Designing a nanobody against an archaeal VapC9 PIN-like protein

The starting design was a 116-residue nanobody (VHH) set against the C-terminal region of a VapC9 PIN-like domain-containing protein from Archaea. All structures and binding effects described here were computed, not measured.

Target sequence: MGDVLIDACGWVALIDAGLNIDSALSSIVGPPHFILLTSVLEELNLIQEKRNLRNTIMLELLIQRSTIVDEDSGHTDDLLLEHATKNDIPLLTVDANLKRRCFESSVDVIEVMNQKKLRLISSL

Starting design: QLQLVESGGGLVQAGGSMRLSCAASGTIGDYVVGWHRQAPGKQRELVAKINDDITYYDDSVKGRFTISRDNTKNTVYLQMNSLKVEDTAVYYCAAKDTENPPKRYWGQGTQVTVSS

Co-folded model of the target and the binder:
Amino acid sequence: MGDVLIDACGWVALIDAGLNIDSALSSIVGPPHFILLTSVLEELNLIQEKRNLRNTIMLELLIQRSTIVDEDSGHTDDLLLEHATKNDIPLLTVDANLKRRCFESSVDVIEVMNQKKLRLISSL
Amino acid sequence: QLQLVESGGGLVQAGGSMRLSCAASGTIGDYVVGWHRQAPGKQRELVAKINDDITYYDDSVKGRFTISRDNTKNTVYLQMNSLKVEDTAVYYCAAKDTENPPKRYWGQGTQVTVSS
């Protein structure tokens, strides 16, 4: 099992890309195991309401597969980086600022390329 | 196989400036690219890297060195200002491609010597 942290925009990008998520991630982390911070789940709920994604069965199934982690208070990006660093877990995101912080902190990043492929950005 | 060729090294006095170039034999637009250096008797160390215009610098060079790239020329640059004797090293261009797992490529190196 390969643990993966995903931020809210990463979840949306995966769904919008129409990727076979298990197949795409397995080439990077093996059989994926999703770690879902409660602050990310809250952001996803807001995004679903705003975009009228409430009928998206894929997101609901992925949430059901995830291990939900309660965290201390704080900004979601800080909590994601802290968890990724502590547990040596790659972080999937398309947010440029979070990518920059991962790049600077040596946290491995998984990104959606051209909304069709995933790639791993690791140390040089 | 991607080839990386460094140029621009040489001798410079402390406080001076120098620009290194790394020409790639193919497209590097989505790659992580950057520079390592190896001083005599020391291990090779990362100096700077860039991907999607996001940059990283080793603390020893922050504010003095600038990494950039020109994707139309498949070239990566390292502008080195306020050079110190401690910056004396062989500088190596490096790249990682977009495969899973990524393949790493090295250039041959270019000598930078900073004299007092």

Numbering runs sequentially along each chain and follows no antibody scheme. The binder's Val32, Lys49, Asn51, Ile54 and Tyr56 gathered around Phe103, on a target helix. Its Val32, His36, Lys49, Ala94 and Lys96 surrounded the target's last residue, Leu124. Along a target strand, binder Asp30 and Asp52 engaged Arg119, and binder Asn100 hydrogen-bonded to the backbone of Leu118 and Leu120.

Every substitution was made in the binder. Each variant was built from, and compared with, the best design up to that point, called the parent sequence.

1. Judged against the starting design, the Ile54 to Leu variant had a firmer predicted hold on the target. Both side chains at this CDR2 position rested on target Arg100 and Phe103, and binder Asp52 lost its salt bridge to target Arg119. Leucine's different branching may have suited the helix surface, but the contacts did not explain the gain. Leu54 was carried forward.

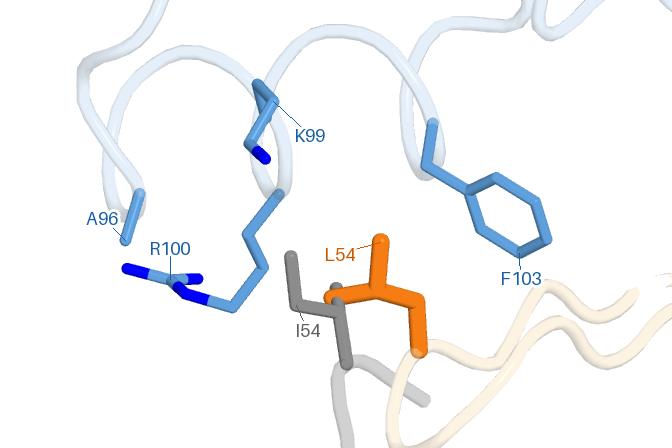
Ile54 to Leu beside target Lys99, Arg100 and Phe103, with the old side chain gray, the new one orange and target residues blue. Throughout, dashed lines are the polar contacts of just the one model drawn; only those that persist from model to model count as bonds in the text.

2. Asn51 to Trp with Ala94 to Tyr sharply lowered predicted affinity. In the parent sequence, these small CDR2 and CDR3 residues lay against target Phe103 and Leu124, respectively. The variant could not be placed reliably on the target, so its contacts were unknown. Two bulky rings may have crowded the interface, and neither was kept.

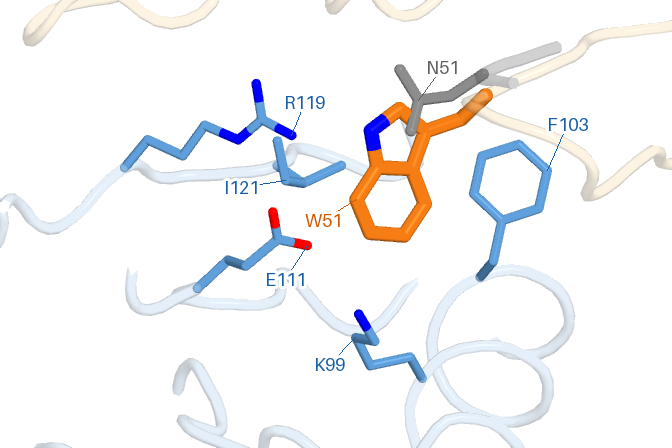
Asn51 to Trp, with target Phe103, Glu111, Arg119 and Ile121.

3. Changing Tyr56 to His and Asn100 to Arg hurt modelled binding. Histidine preserved the packing against target Phe103 and Glu104. The arginine in CDR3 found no lasting partner, whereas asparagine had touched target Ile28 and bonded to the Leu118 backbone. Binder Asp30 also lost its hydrogen bond to target Arg119. These losses plausibly contributed, and the parent sequence stood.

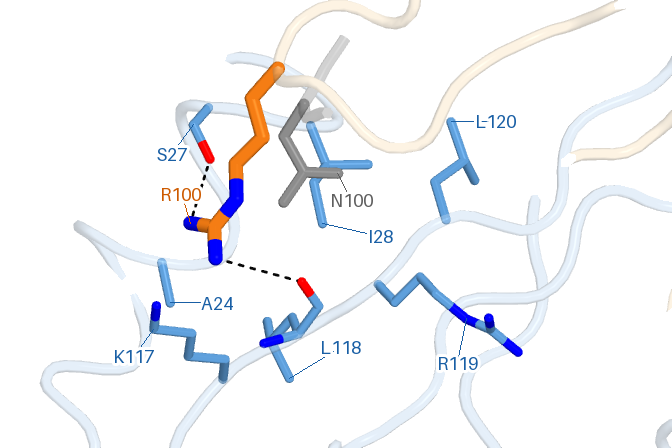
Asn100 to Arg, with target Ile28, Leu118 and Leu120.

4. The computed effect of Asn51 to Phe with Glu99 to Tyr was to strengthen binding. Phenylalanine reached beyond target Phe103 to Arg119 and Ile121. In CDR3, tyrosine replaced an unengaged glutamate and lay across target Met113, Lys117 and Arg119, whose long side chains offer carbon surface to a ring. Binder Thr98 gained a backbone-to-backbone hydrogen bond with target Leu120. The gains apparently outweighed contacts lost by binder Asp30, Lys96 and Asn100, and both substitutions were kept.

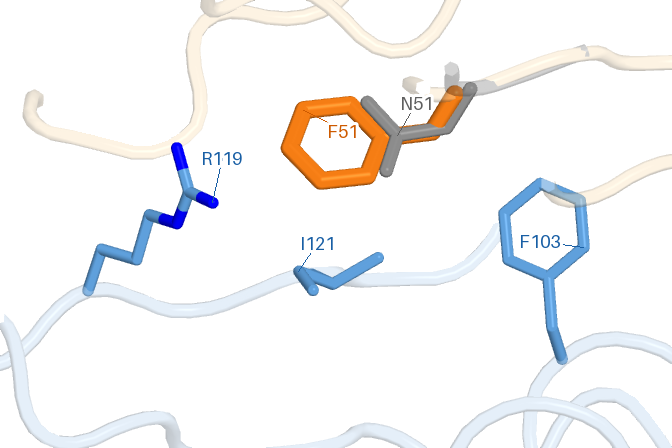
Asn51 to Phe, with target Phe103, Arg119 and Ile121.

5. Phe51 to Arg and Tyr56 to Pro, placed in the parent sequence, shifted predicted binding unfavorably. Arginine formed a salt bridge with target Glu111 but brought positive charge near target Arg119. Proline still touched target Phe103 and Glu104, while binder Thr98 lost its grip on target Leu120. Charge repulsion or a constrained CDR2 backbone could have been responsible. The variant was dropped.

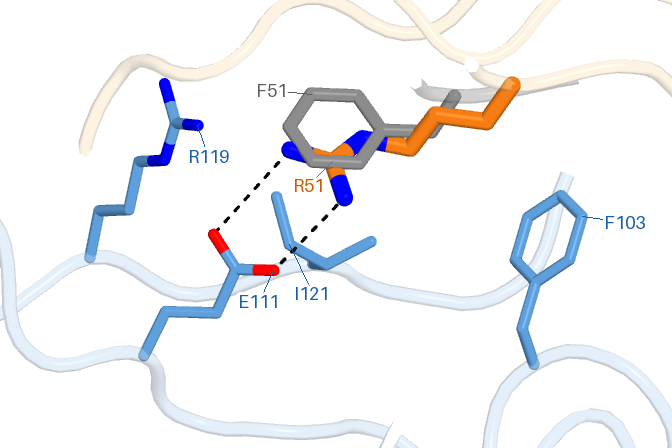
Phe51 to Arg, with target Phe103, Glu111, Arg119 and Ile121.

6. Compared with the parent sequence, the Phe51 to Trp variant had a looser modelled hold. Tryptophan met the same target residues, Phe103, Arg119 and Ile121, but binder Leu54 lost contact with target Lys99. This single substitution suggested that the larger ring disturbed its CDR2 neighbors without reaching anything new. Phenylalanine stayed.

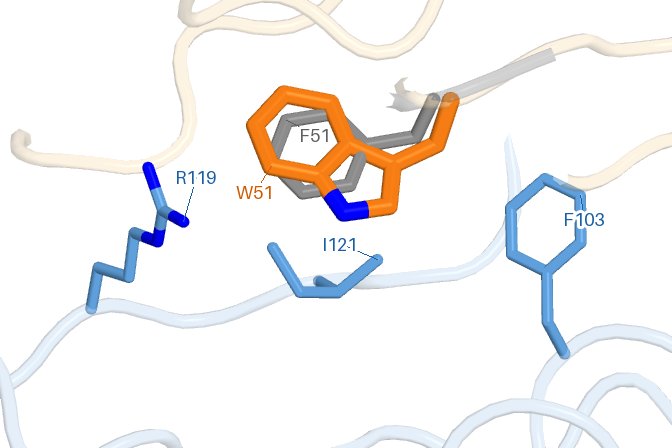
Phe51 to Trp, with target Phe103, Arg119 and Ile121.

7. Asp52 to Glu with Thr55 to Ile raised predicted affinity. The aspartate had no stable target contact by this stage, while glutamate, one methylene longer, formed a salt bridge with target Arg119 as binder Asp30 lost its own. Binder position 55 only grazed target Phe103 and Glu104, before and after. Added reach was a plausible explanation, although neither CDR2 substitution was tested alone. Both were carried forward.

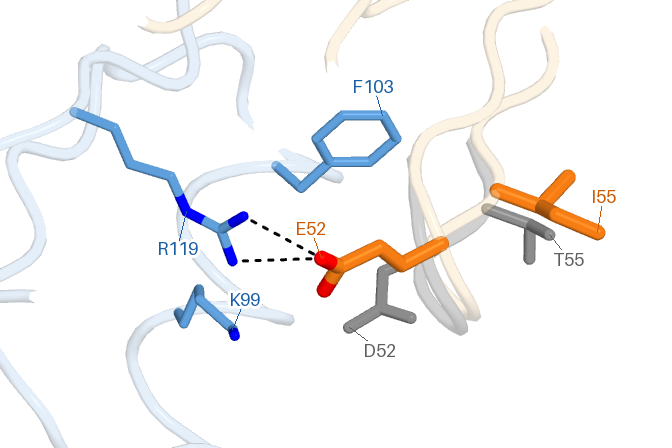
Thr55 to Ile and Asp52 to Glu, with target Lys99, Phe103 and Arg119.

8. The combination of Ile50 to Leu, Tyr56 to Arg and Thr98 to Arg hurt computed binding. Binder position 50 remained marginal to the interface. Binder Arg56 bonded to the backbone of target Glu104 but gave up the packing on Phe103. Binder Arg98 paired with target Glu111 yet sat near the like charge of Arg119, which lost its contacts with binder Phe51 and Glu52. The new polar bonds seemingly failed to repay these losses, and nothing was kept.

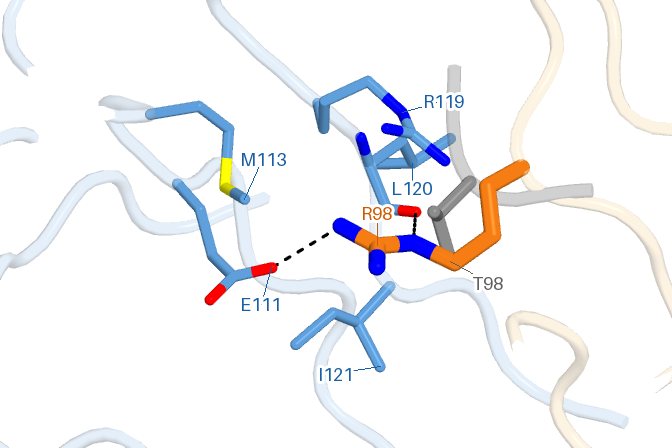
Thr98 to Arg, with target Glu111, Arg119 and Leu120.

9. Leu54 to Glu with Asp97 to Pro was predicted to weaken binding greatly. Glutamate retained contact with target Arg100 and Phe103 but lost Lys99, and made no salt bridge with either basic residue. Proline only brushed the target, while nearby binder Tyr99 came away from target Met113 and Arg119. A reshaped CDR3, a charge at a packing position, or both may have done the damage. The parent sequence was retained.

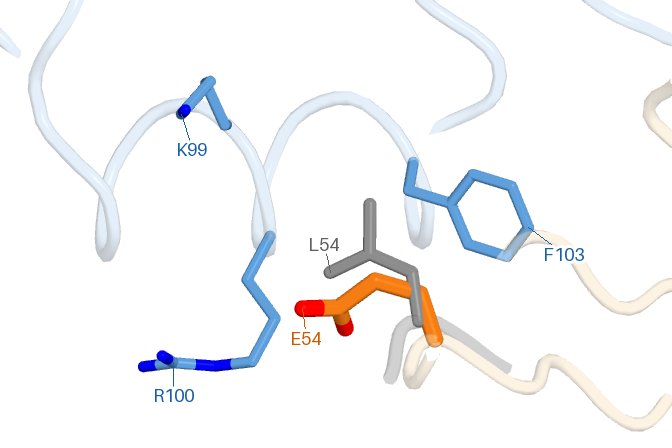
Leu54 to Glu, with target Lys99, Arg100 and Phe103.

10. Introducing Phe51 to Leu, Glu52 to Asp and Tyr99 to Glu shifted modelled binding unfavorably. Leucine touched target Phe103 and Ile121 but no longer Arg119. Binder Glu99 made none of tyrosine's contacts, and binder Thr98 left the target strand. Aspartate kept the salt bridge to target Arg119, showing that the shorter acid could also reach, so lost packing seemed the likelier cause. The variant was set aside.

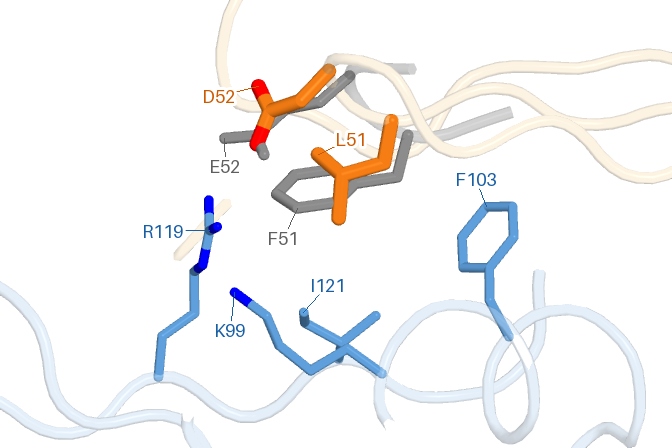
Phe51 to Leu and Glu52 to Asp, with target Phe103, Arg119 and Ile121.

11. Against the parent sequence, the variant with Glu52 to Lys and Tyr56 to Phe had a looser predicted hold. Lysine replaced the salt bridge to target Arg119 with a close approach of like charges. Phenylalanine preserved the contacts with target Phe103 and Glu104, though binder Leu54 slipped off target Lys99. Charge reversal was the readier explanation, but a cost from losing the hydroxyl could not be excluded. Neither was kept.

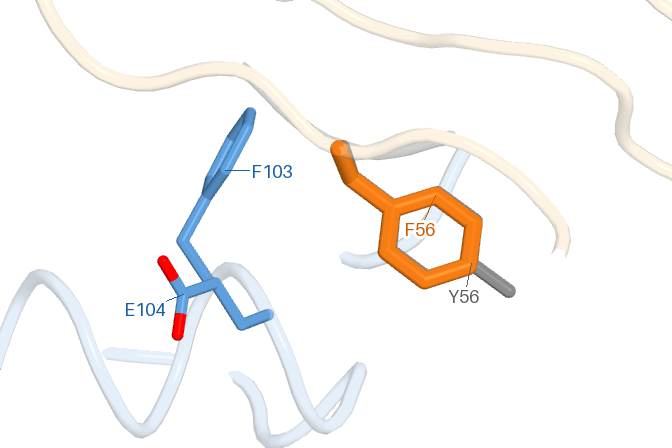
Tyr56 to Phe, with target Phe103 and Glu104.

12. Val32 to Asp with Tyr99 to Asp lowered computed affinity by a large margin. Valine in CDR1 had touched target Phe103 and Leu124, and tyrosine had covered target Met113, Lys117 and Arg119. No trustworthy bound arrangement emerged for the variant. Both substitutions removed nonpolar surface, and stripping water from a carboxylate beside hydrophobic residues would probably be costly. The parent sequence stood.

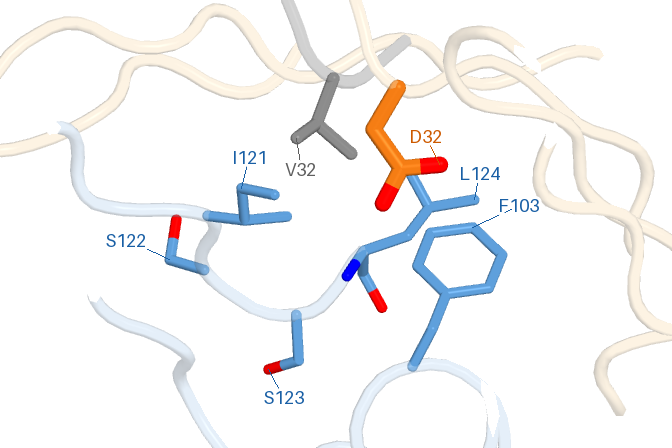
Val32 to Asp, with target Phe103, Ile121 and Leu124.

13. The Phe51 to Tyr change hurt predicted binding. The ring still lay on target Phe103 and Ile121, and it gained hydrogen bonds to target Glu111 and Arg119. However, binder Leu46 and Leu54 lost packing contacts, and binder Thr98 lost its backbone bond to target Leu120. Accommodating a single hydroxyl apparently cost more than its bonds returned, so phenylalanine stayed.

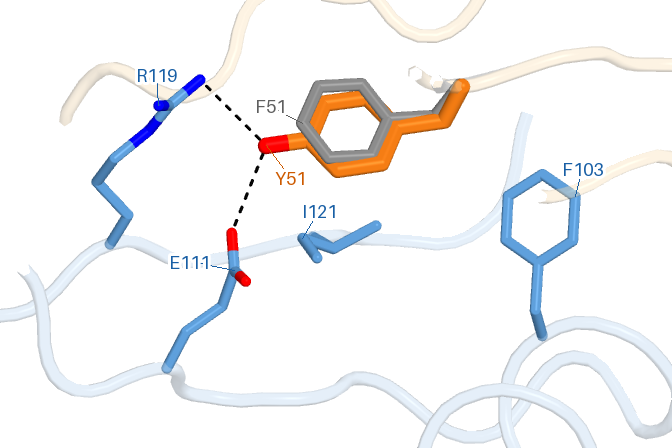
Phe51 to Tyr, with target Phe103, Glu111, Arg119 and Ile121.

14. Lys96 to Val left modelled binding about as it was. This CDR3 lysine had hydrogen-bonded to target Ser122 and the Ser123 backbone. Valine instead nestled against target Ser122 and Leu124, and binder Arg104 lost contact with that leucine. The exchange of polar bonds for packing appeared roughly even, and the parent sequence was unchanged.

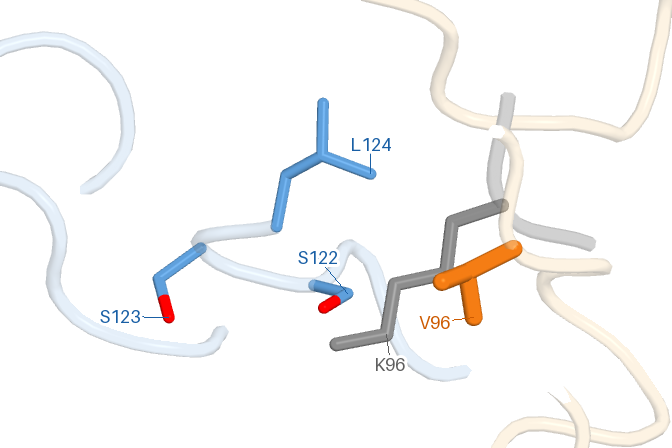
Lys96 to Val, with target Ser122, Ser123 and Leu124.

15. Gly29 to Ile, Lys96 to Val and Arg104 to Thr together shifted predicted binding favorably. Valine again met target Ser122 and Leu124, while neither binder Ile29 nor Thr104 held a steady contact. Binder Lys49 gained packing and a hydrogen bond at target Ser123, although target Leu124 lost its hydrogen bond from binder His36 and its packing with binder Leu46, Ala94 and the former Arg104. Valine alone had been neutral, so the gain presumably needed at least one of its companions, for reasons the contacts left unclear. All three were carried forward.

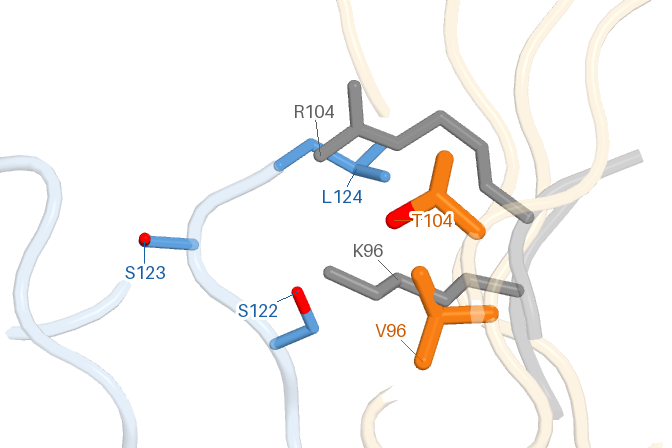
Lys96 to Val and Arg104 to Thr, with target Ser122, Ser123 and Leu124.

16. The computed hold of the Lys103 to Leu variant was neither clearly firmer nor looser than that of the parent sequence. Neither side chain at this CDR3 position engaged the target, which fitted the outcome, although binder Val96 lost contact with target Leu124. The substitution was not adopted.

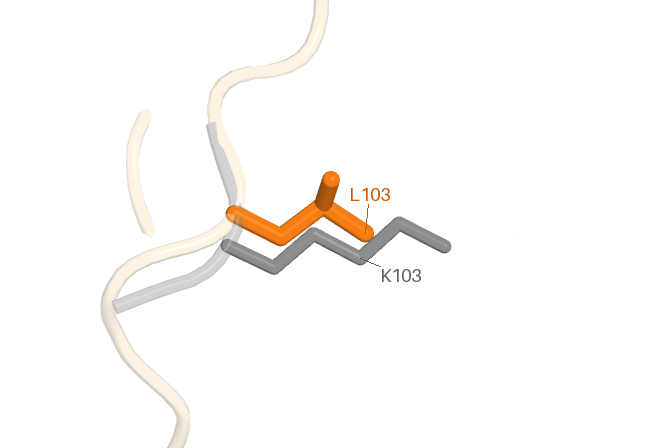
Lys103 to Leu in the binder, with no target residue near enough to be drawn.

17. Glu52 to Asp, Val96 to Lys and Tyr99 to Pro steeply lowered predicted affinity. Aspartate maintained the salt bridge to target Arg119, and lysine regained its bond to the target Ser123 backbone, while binder Lys49 lost its contacts there. Proline abandoned target Met113, Lys117 and Arg119. Losing that aromatic cover probably mattered, though its share was not isolated. The variant was dropped.

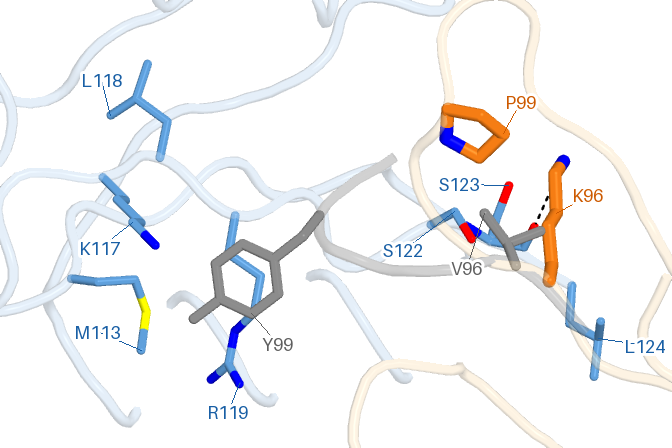
Val96 to Lys and Tyr99 to Pro, with target Met113, Lys117, Arg119 and Ser122 to Leu124.

18. Changing Phe51 to Val, Leu54 to Phe and Tyr99 to Arg severely hurt modelled binding. The original side chains had spanned the target's helix at Lys99, Arg100 and Phe103 and its strands at Met113, Lys117, Arg119 and Ile121. The variant gave no dependable complex to inspect. A poorer CDR2 fit and added positive charge beside basic target residues were possible causes. The parent sequence stood.

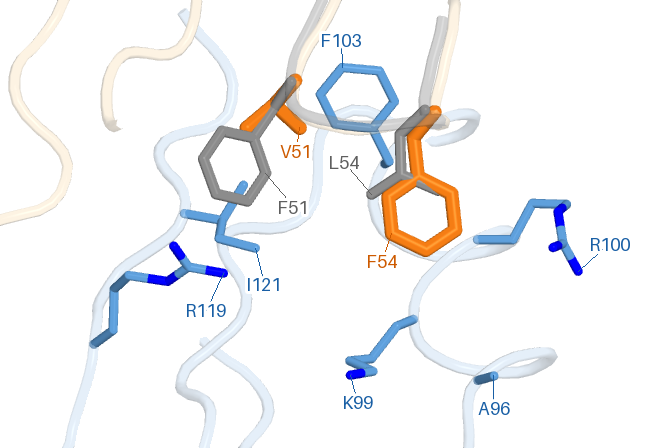
Leu54 to Phe and Phe51 to Val, with target Lys99, Arg100, Phe103, Arg119 and Ile121.

The best design overall was variant 15, which had a confidently modelled interface and was predicted to bind far better than the start. It carried Gly29 to Ile, Asn51 to Phe, Asp52 to Glu, Ile54 to Leu, Thr55 to Ile, Lys96 to Val, Glu99 to Tyr and Arg104 to Thr.

Final design: QLQLVESGGGLVQAGGSMRLSCAASGTIIDYVVGWHRQAPGKQRELVAKIFEDLIYYDDSVKGRFTISRDNTKNTVYLQMNSLKVEDTAVYYCAAVDTYNPPKTYWGQGTQVTVSS

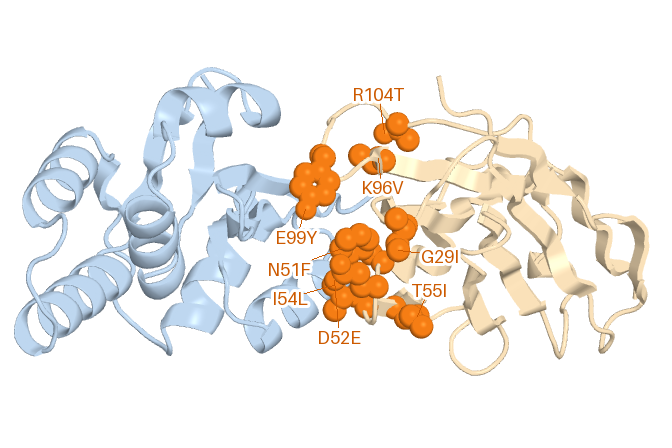
The whole final complex, with the target pale blue, the binder pale orange and side chains that differ from the start as orange spheres.

Against this target, the predictions favored a close nonpolar fit around its Phe103, supplied by binder Val32, Phe51, Leu54 and Tyr56. The cleanest evidence came from single substitutions: phenylalanine beat tryptophan and tyrosine at binder position 51, and leucine beat isoleucine at 54. On the target's strands, the favored designs placed binder Tyr99 over Met113, Lys117 and Arg119, an acid at binder position 52 beside Arg119, and the backbone of binder Thr98 against that of Leu120. At the target's tail, binder position 96 accepted either lysine's hydrogen bonds or valine's packing.

The predictions disfavored positive charge near target Arg119, acids at binder packing positions 32, 54 and 99, and prolines at binder positions 56, 97 and 99, though all of these lessons came from combined substitutions. Every variant that gained a bond to target Glu111 was predicted to bind worse, suggesting that a new polar contact was worth less here than the packing it disturbed.